A minibinder against Bacillus subtilis YkvR

The starting design was an 88-residue minibinder that rested its second and third helices, the loop between them and its N-terminal tail against YkvR, an uncharacterized protein from Bacillus subtilis. All structures and binding effects described here were computed, and none was measured.

Target sequence: MKTLRLNNVTLEMAAYQEESEPKRKIAFTLNVTSETYHDIAVLLYEKTFNVEVPERDLAFRGEMTNYSTSLTNLYEPGAVSEFYIEITEIDKNADS

Starting binder sequence: PFYSGSYMNEDDEKEFDKLADQLMDDKKSVKELMKVHDKLMALLKEVLERAKKASKQDLKLPHFNPKSGLKFLKAQDAFLDSYFKNNQ

The predicted pose of the binder on its target:
């Protein structure tokens, strides 16, 4: 339903919220399993992102300003953790 | 609504850093790492419960500052890698 791109990696968001003032900011959730954990963690290690939300015609350069996770033991079979992430715009000059 | 910072105080941050470092220790057995993982999860659950009481809000997830959040991501990534390599 809602697609997110971070640094050319496509993700499916479980929930989404945006704010445009005073800076662009998005908050979203991802459902993560032990099989997808590594690729998502490596992506988030980059700290800053080219953010695209095509369904909203939104594109900006941002940084992760908040992170939270459900406290699920991902080594258990069928376990799903929910990541909550906020990314805030850092530099409008990055668009030029 | 957007959150405005970490729920961990200075003492929590010290214990979190210690446990996260232990979770990334490649000299520990998986059995030892699982105990460290349990302690780390228990700390975060306690942090969440204190934040719920202090704010009088039904908070659902513990929040990290970005530095601690990245450290948790790295530590859990290392742990899952160790866990699944040893269970093949």
């Amino acid at each position: 339903m809602k697609t997110l791109r971070l640094n050319n990696v496509t993700l499916e968001m479980a929930a989404y919220q945006e704010e445009s003032e005073p800076k662009r900011k998005i908050a979203f959730t991802l459902n993560v399993t032990s099989e997808t954990y590594h690729d998502i963690a490596v992506l988030l290690y980059e700290k800053t992102f080219n953010v695209e939300v095509p369904e909203r015609d939104l594109a900006f350069r941002g940084e992760m300003t908040n992170y939270s996770t459900s406290l699920t033991n991902l080594y258990e079979p069928g376990a799903v953790s929910e990541f909550y992430i906020e990314i805030t715009e850092i530099d409008k000059n990055a668009d030029s | 609504p957007f959150y405005s910072g970490s729920y961990m105080n200075e003492d929590d941050e010290k214990e979190f850093d210690k446990l996260a470092d232990q979770l990334m220790d490649d000299k520990k057995s998986v059995k030892e790492l699982m105990k460290v993982h349990d302690k780390l999860m228990a700390l975060l659950k306690e942090v969440l419960e204190r934040a719920k009481k202090a704010s009088k809000q039904d908070l659902k997830l513990p929040h990290f500052n970005p530095k601690s959040g990245l450290k948790f991501l790295k530590a859990q990534d290392a742990f899952l890698d160790s866990y699944f390599k040893n269970n093949q």

Binder helix 3 set L73 among target A41, L44, Y67 and F83, while helix 2 covered target L71 and Y75. The connecting loop ran along a target strand, pairing the backbone of binder F64 with that of target Y67. Each trial made swaps in the parent, meaning the best binder so far.

Trial 1, L61S/Q76Y/L80I/Y83F, was predicted to leave binding about the same, and the parent stayed. Binder Y76 added hydrogen bonds to the backbone of target T72 and L74, and S61 made one to that of target T69. However, I80 lost leucine's contacts with target Y37 and Y75, so gains and losses may have cancelled.

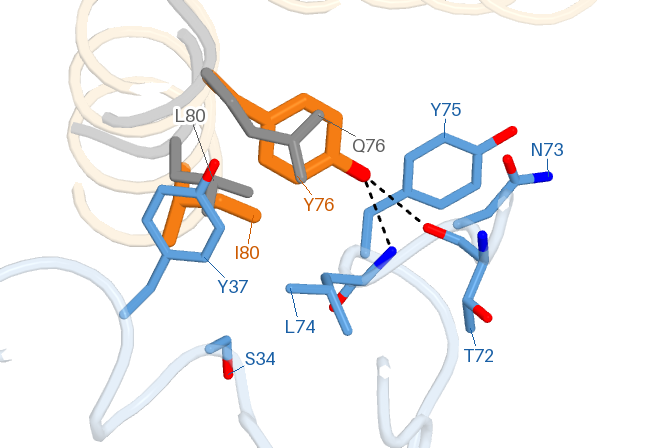
Q76Y and L80I beside target S34, Y37, T72, L74 and Y75, with old side chains gray, new ones orange and target residues blue. The close-ups each come from a single predicted structure, whose polar contacts are dashed; the description keeps to bonds found in a majority of the models.

In trial 2, M41E/L80I was computed to be unfavorable and was dropped. Binder E41 still lay against target L71, but put a charge where methionine had offered a nonpolar surface. I80 again lost contact with target Y75. Either change could have been responsible.

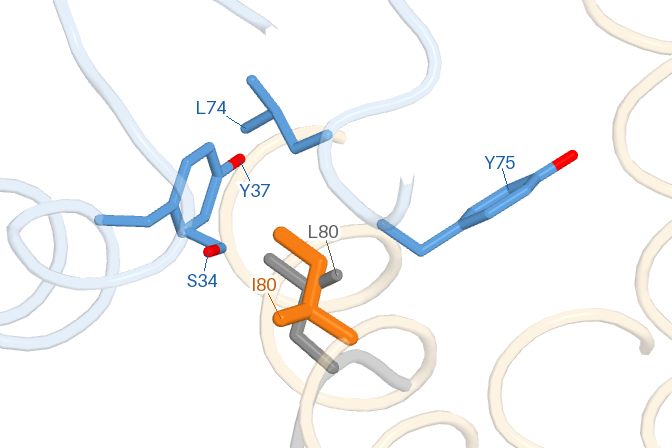
L80I with target S34, Y37, L74 and Y75.

The predicted effect of Y3P/D11E in trial 3 was probably negative, so the parent stood. Binder P3 kept tyrosine's contact with target Y84, but its backbone hydrogen bond moved from target E86 to N66. Position 11 had no lasting contact in either form, which makes the stiffer tail a plausible but unproven cause.

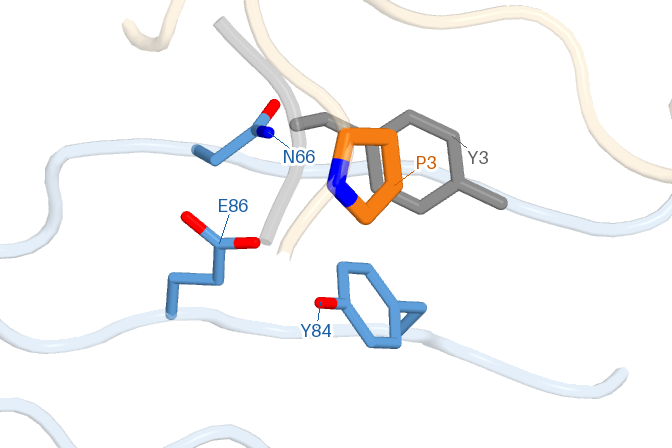
Y3P with target N66, Y84 and E86.

Trial 4, S4D/G5S/V47I/L61K, was about level by the score and was not kept. Where binder L61 had touched only target S70, lysine also reached S68, T69 and Y84 and formed a salt bridge with E82. The other swaps made little or no contact, and the richer interface brought no net gain.

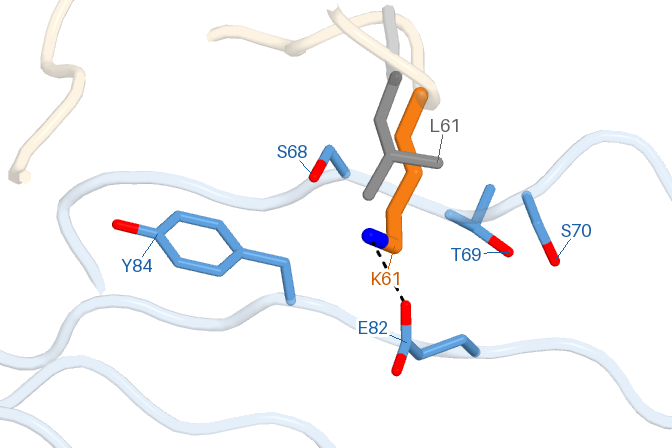
L61K with target S68, T69, S70, E82 and Y84.

In trial 5, Y3F/H63F was expected to make little difference, and the parent remained. Binder F63 lay across target N66, Y67, S68 and Y84, giving up histidine's hydrogen bond to N66. F3 left target Y84 but gained a backbone hydrogen bond to N66. Together, the two phenylalanines appeared to be tolerated.

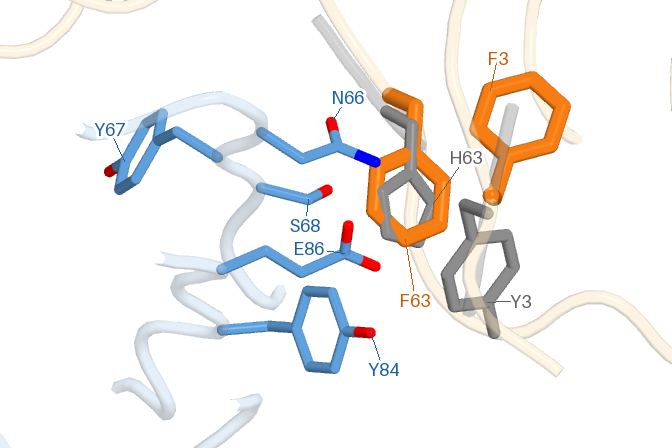
H63F and Y3F with target N66, Y67, S68, Y84 and E86.

Trial 6, G69E/L73W/D77S/F84H, was predicted to diminish binding greatly and was discarded. The binder could no longer be placed reliably. Tryptophan may have overfilled the nonpolar site of binder L73, and serine may have been too short to replace the hydrogen bonds from D77 to target H38 and Y45, but no swap was tested alone.

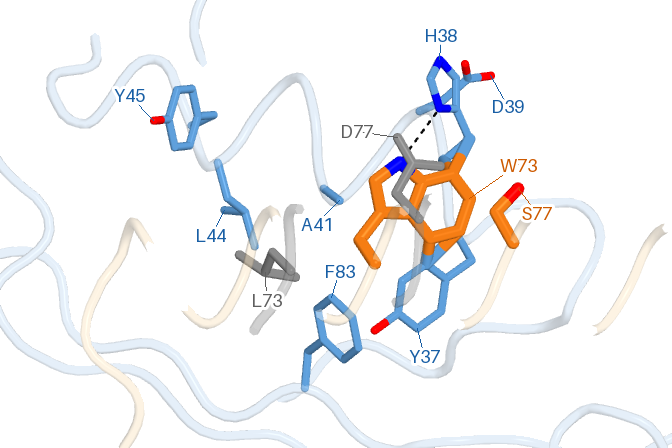
L73W and D77S with target Y37, H38, A41, L44, Y45 and F83.

L73F/Q76W, in trial 7, was inferior by the score and was set aside. Binder F73 kept leucine's nonpolar partners and added target I40, but lost the backbone hydrogen bond to target Y37. W76 shifted from target Y37 to L74, and binder D77 lost its bond to target Y45. The larger rings may have displaced helix 3.

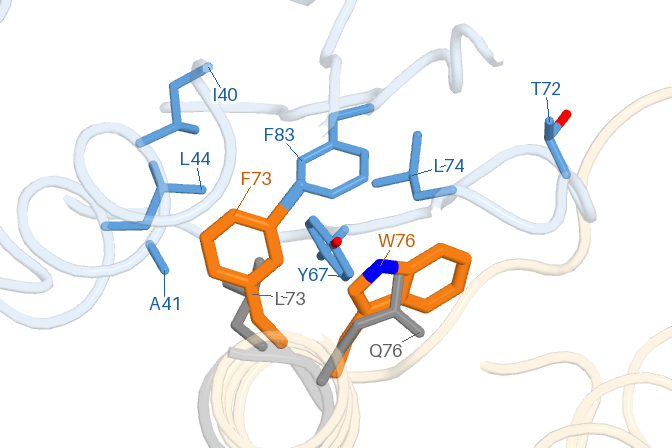
L73F and Q76W with target I40, A41, L44, Y67, L74 and F83.

In trial 8, Y3P/P66S was expected to hurt and was not adopted. Binder S66 replaced proline's packing against target T65 with hydrogen bonds to the backbone of M64 and T65. P3 touched target E86 without the earlier hydrogen bond, and binder F2 slid toward target residues 21 to 23. A rearranged tail may have outweighed the new bonds.

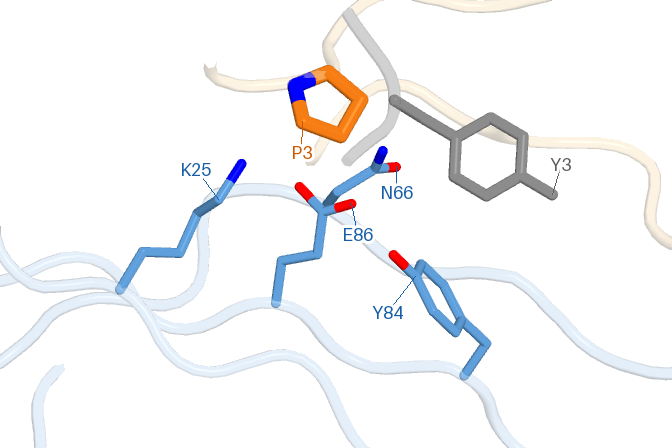
Y3P with target K25, N66, Y84 and E86.

Trial 9, P62N, was predicted to boost binding and became the parent. Binder N62 kept the contact with target L71 and added a backbone-to-backbone hydrogen bond with target T69. Proline has no amide hydrogen to donate, so removing it probably let the loop pair further along the target strand. Neighboring binder L61 also gained contacts with target E82 and Y84.

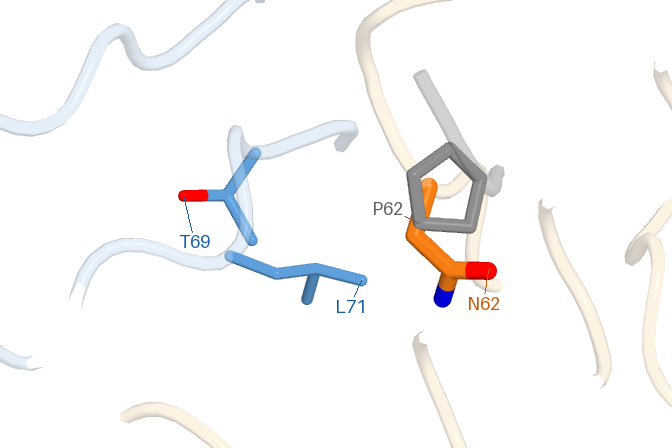
P62N with target T69 and L71.

In trial 10, L61K/G69A was computed to be strongly unfavorable and was rejected. Binder L61 had spread over target S68 to S70, E82 and Y84, and G69 had grazed target Y67. The variant gave no dependable binding arrangement, so its contacts could not explain the drop.

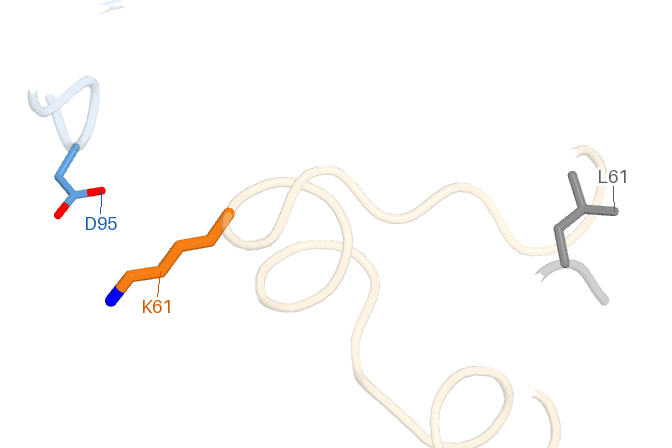
L61K with target D95, the old binder being laid onto the new pose.

The predicted effect of H37Y/L70I in trial 11 was roughly neutral, leaving the parent in place. Tyrosine at binder position 37 met target N73 and Y75 just as histidine had. I70 held on to target M64 but lost Y45 and K47, with no evident net cost.

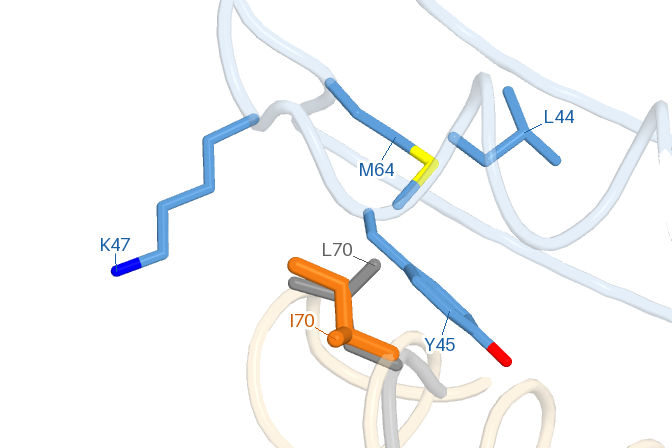
L70I with target L44, Y45, K47 and M64.

Trial 12, L44W/K45Q/K74L/F84Y, was far inferior by the score and went no further. Binder W44 and Q45 still touched target L71, but binder M41 and L48 no longer did, perhaps crowded out by tryptophan. L74 lost a backbone hydrogen bond to target Y45, while the new tyrosine bonded to target S34 and left Y75. The blame could not be assigned to one swap.

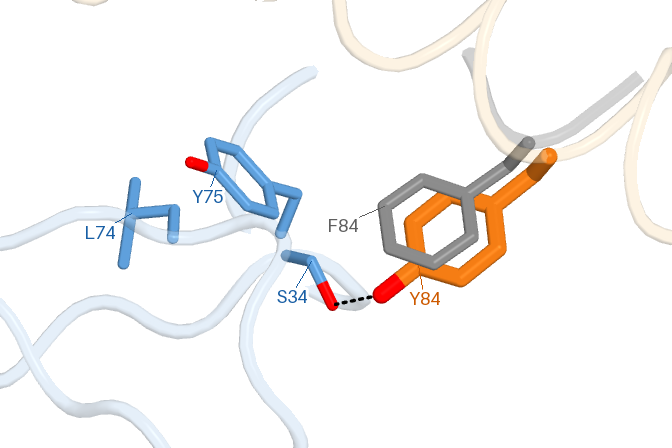
F84Y with target S34, L74 and Y75.

In trial 13, N62I/H63Q was computed to be favorable and was carried forward. Binder I62 preserved the backbone pairing with target T69 and now packed against it as well as L71. Q63 kept the hydrogen bond to target N66 but lost the one to S68. Isoleucine's branched, nonpolar side chain suits an extended strand and may have helped, although the two swaps were not separated.

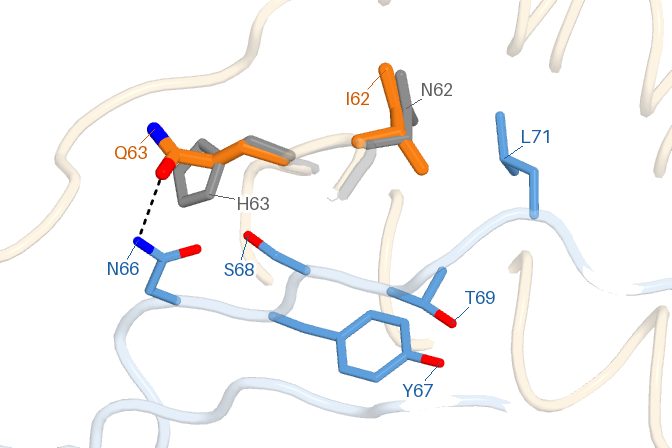
N62I and H63Q with target N66, Y67, S68, T69 and L71.

Trial 14, G69A/L70I, was expected neither to help nor to hurt, and was not retained. The methyl of binder A69 settled against target Y67, which glycine had only brushed. I70 kept target Y45 but lost L44, K47 and M64, possibly offsetting that added packing.

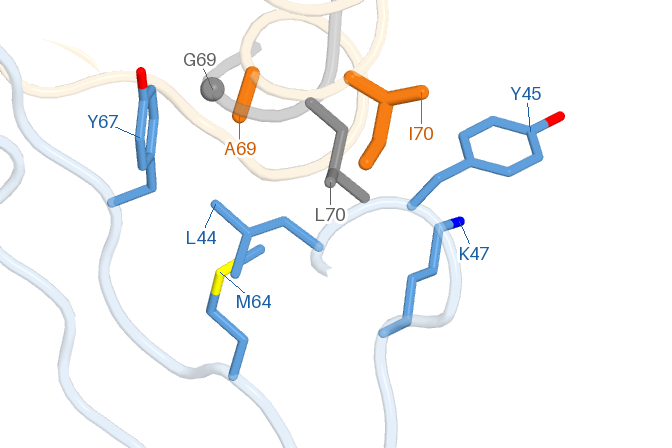
L70I and G69A with target L44, Y45, K47, M64 and Y67.

V36T, in trial 15, was computed to be about neutral, and the parent was unchanged. Neither valine nor threonine at this helix 2 position made sustained contact with the target, which fit the lack of effect.

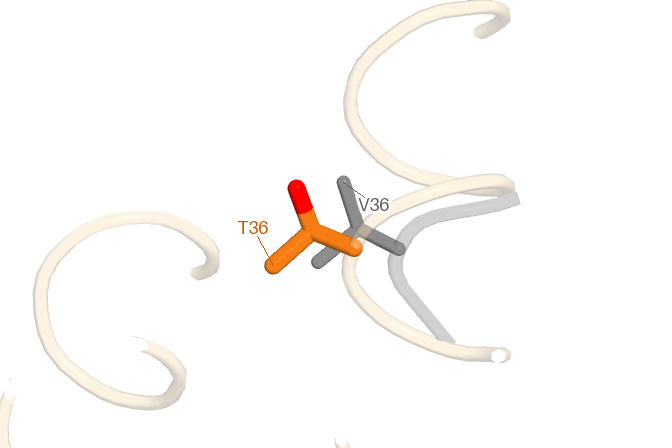
V36T, with no target residue near enough to draw.

In trial 16, P1Q/M34F/L61K/G69A had a slightly positive predicted effect and became the parent. Binder K61 formed a salt bridge with target E82, A69 rested on target Y67, F34 took over methionine's contact with target Y75, and Q1 skimmed target Y84. L61K/G69A had fared very badly in trial 10, so its effect seemed to depend on the surrounding sequence, which now differed at positions 1, 34, 62 and 63.

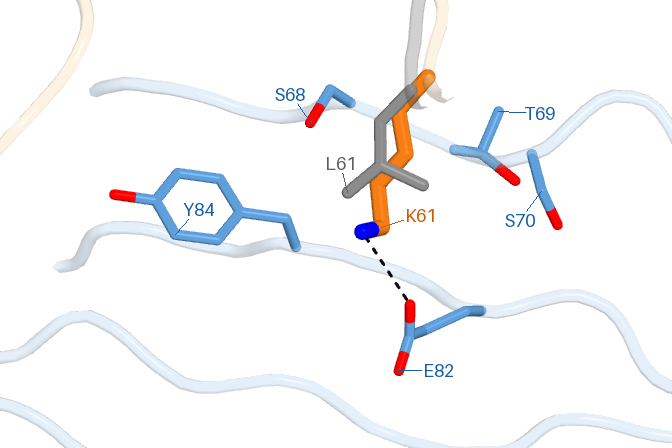
L61K with target S68, T69, S70, E82 and Y84.

Trial 17, N65S, was predicted to leave binding essentially unchanged and was not kept. Although binder position 65 lay in the loop that followed the target strand, neither side chain engaged the target consistently.

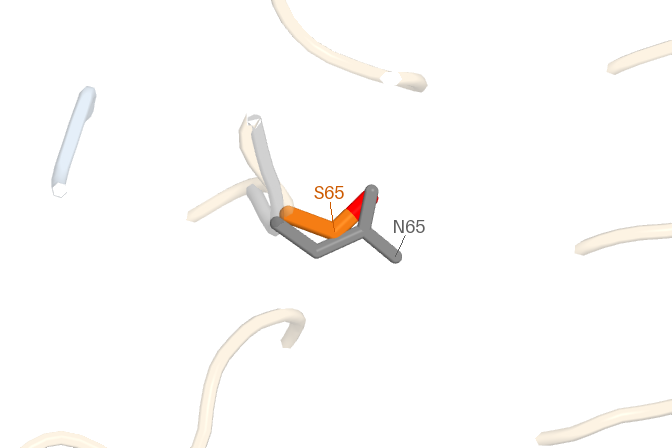
N65S, with no target residue within drawing range.

In trial 18, S4N/V30F was slightly superior by the score and was kept. Binder N4 lost serine's faint contact with target N66, and position 30 had no regular target partner before or after. The contacts did not explain the gain.

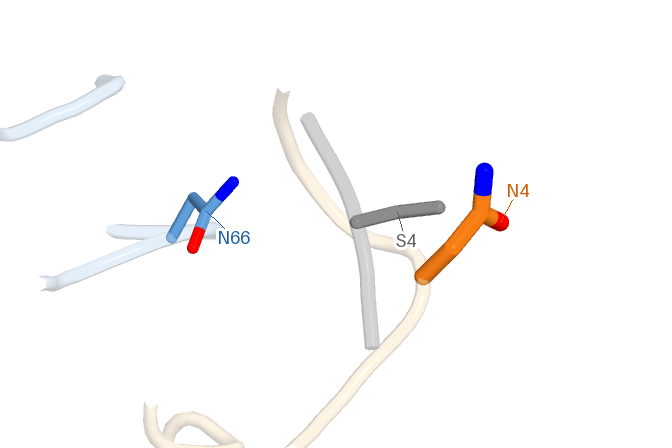
S4N with target N66.

The best design overall came from trial 18 and was far superior to the start by the score, with a confidently predicted interface. It carried P1Q/S4N/V30F/M34F/L61K/P62I/H63Q/G69A.

Final binder sequence: QFYNGSYMNEDDEKEFDKLADQLMDDKKSFKELFKVHDKLMALLKEVLERAKKASKQDLKKIQFNPKSALKFLKAQDAFLDSYFKNNQ

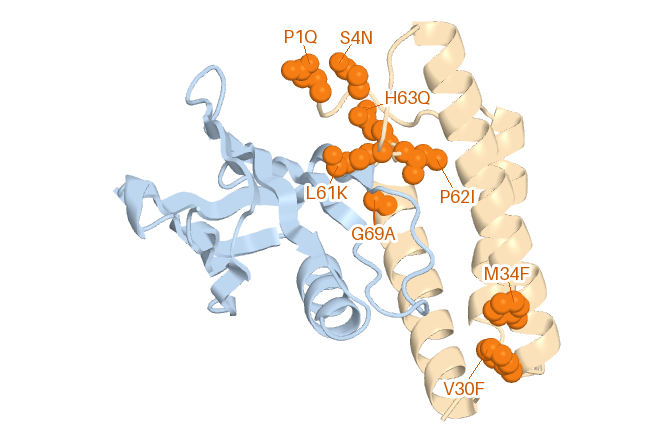
The final complex, with the target pale blue, the binder pale orange and side chains that differ from the start as orange spheres.

The predictions favored a binder loop that paired with the target strand, through backbone hydrogen bonds from binder positions 62 and 64 to target T69 and Y67. Replacing proline at 62 was the only gain traced to a single swap, and isoleucine there, together with glutamine at 63, did better still. Lysine at 61 facing target E82 and alanine at 69 facing target Y67 were accommodated, but only in some sequence settings.

Around that loop, the favored designs kept binder L73 in the nonpolar site of target A41, L44, Y67 and F83, and D77 bonded to target H38. Binder M41, L44 and I62 gave target L71 nonpolar cover, while F34, F79, L80, Y83 and F84 surrounded target Y75 with aromatic and aliphatic side chains. The predictions disfavored variants with large rings at binder position 44 or 73, acidic residues at 41 or 69, serine at 77, more polar rings at 84 and probably proline at 3. Each of those came with other swaps, so they are cautions rather than isolated causes.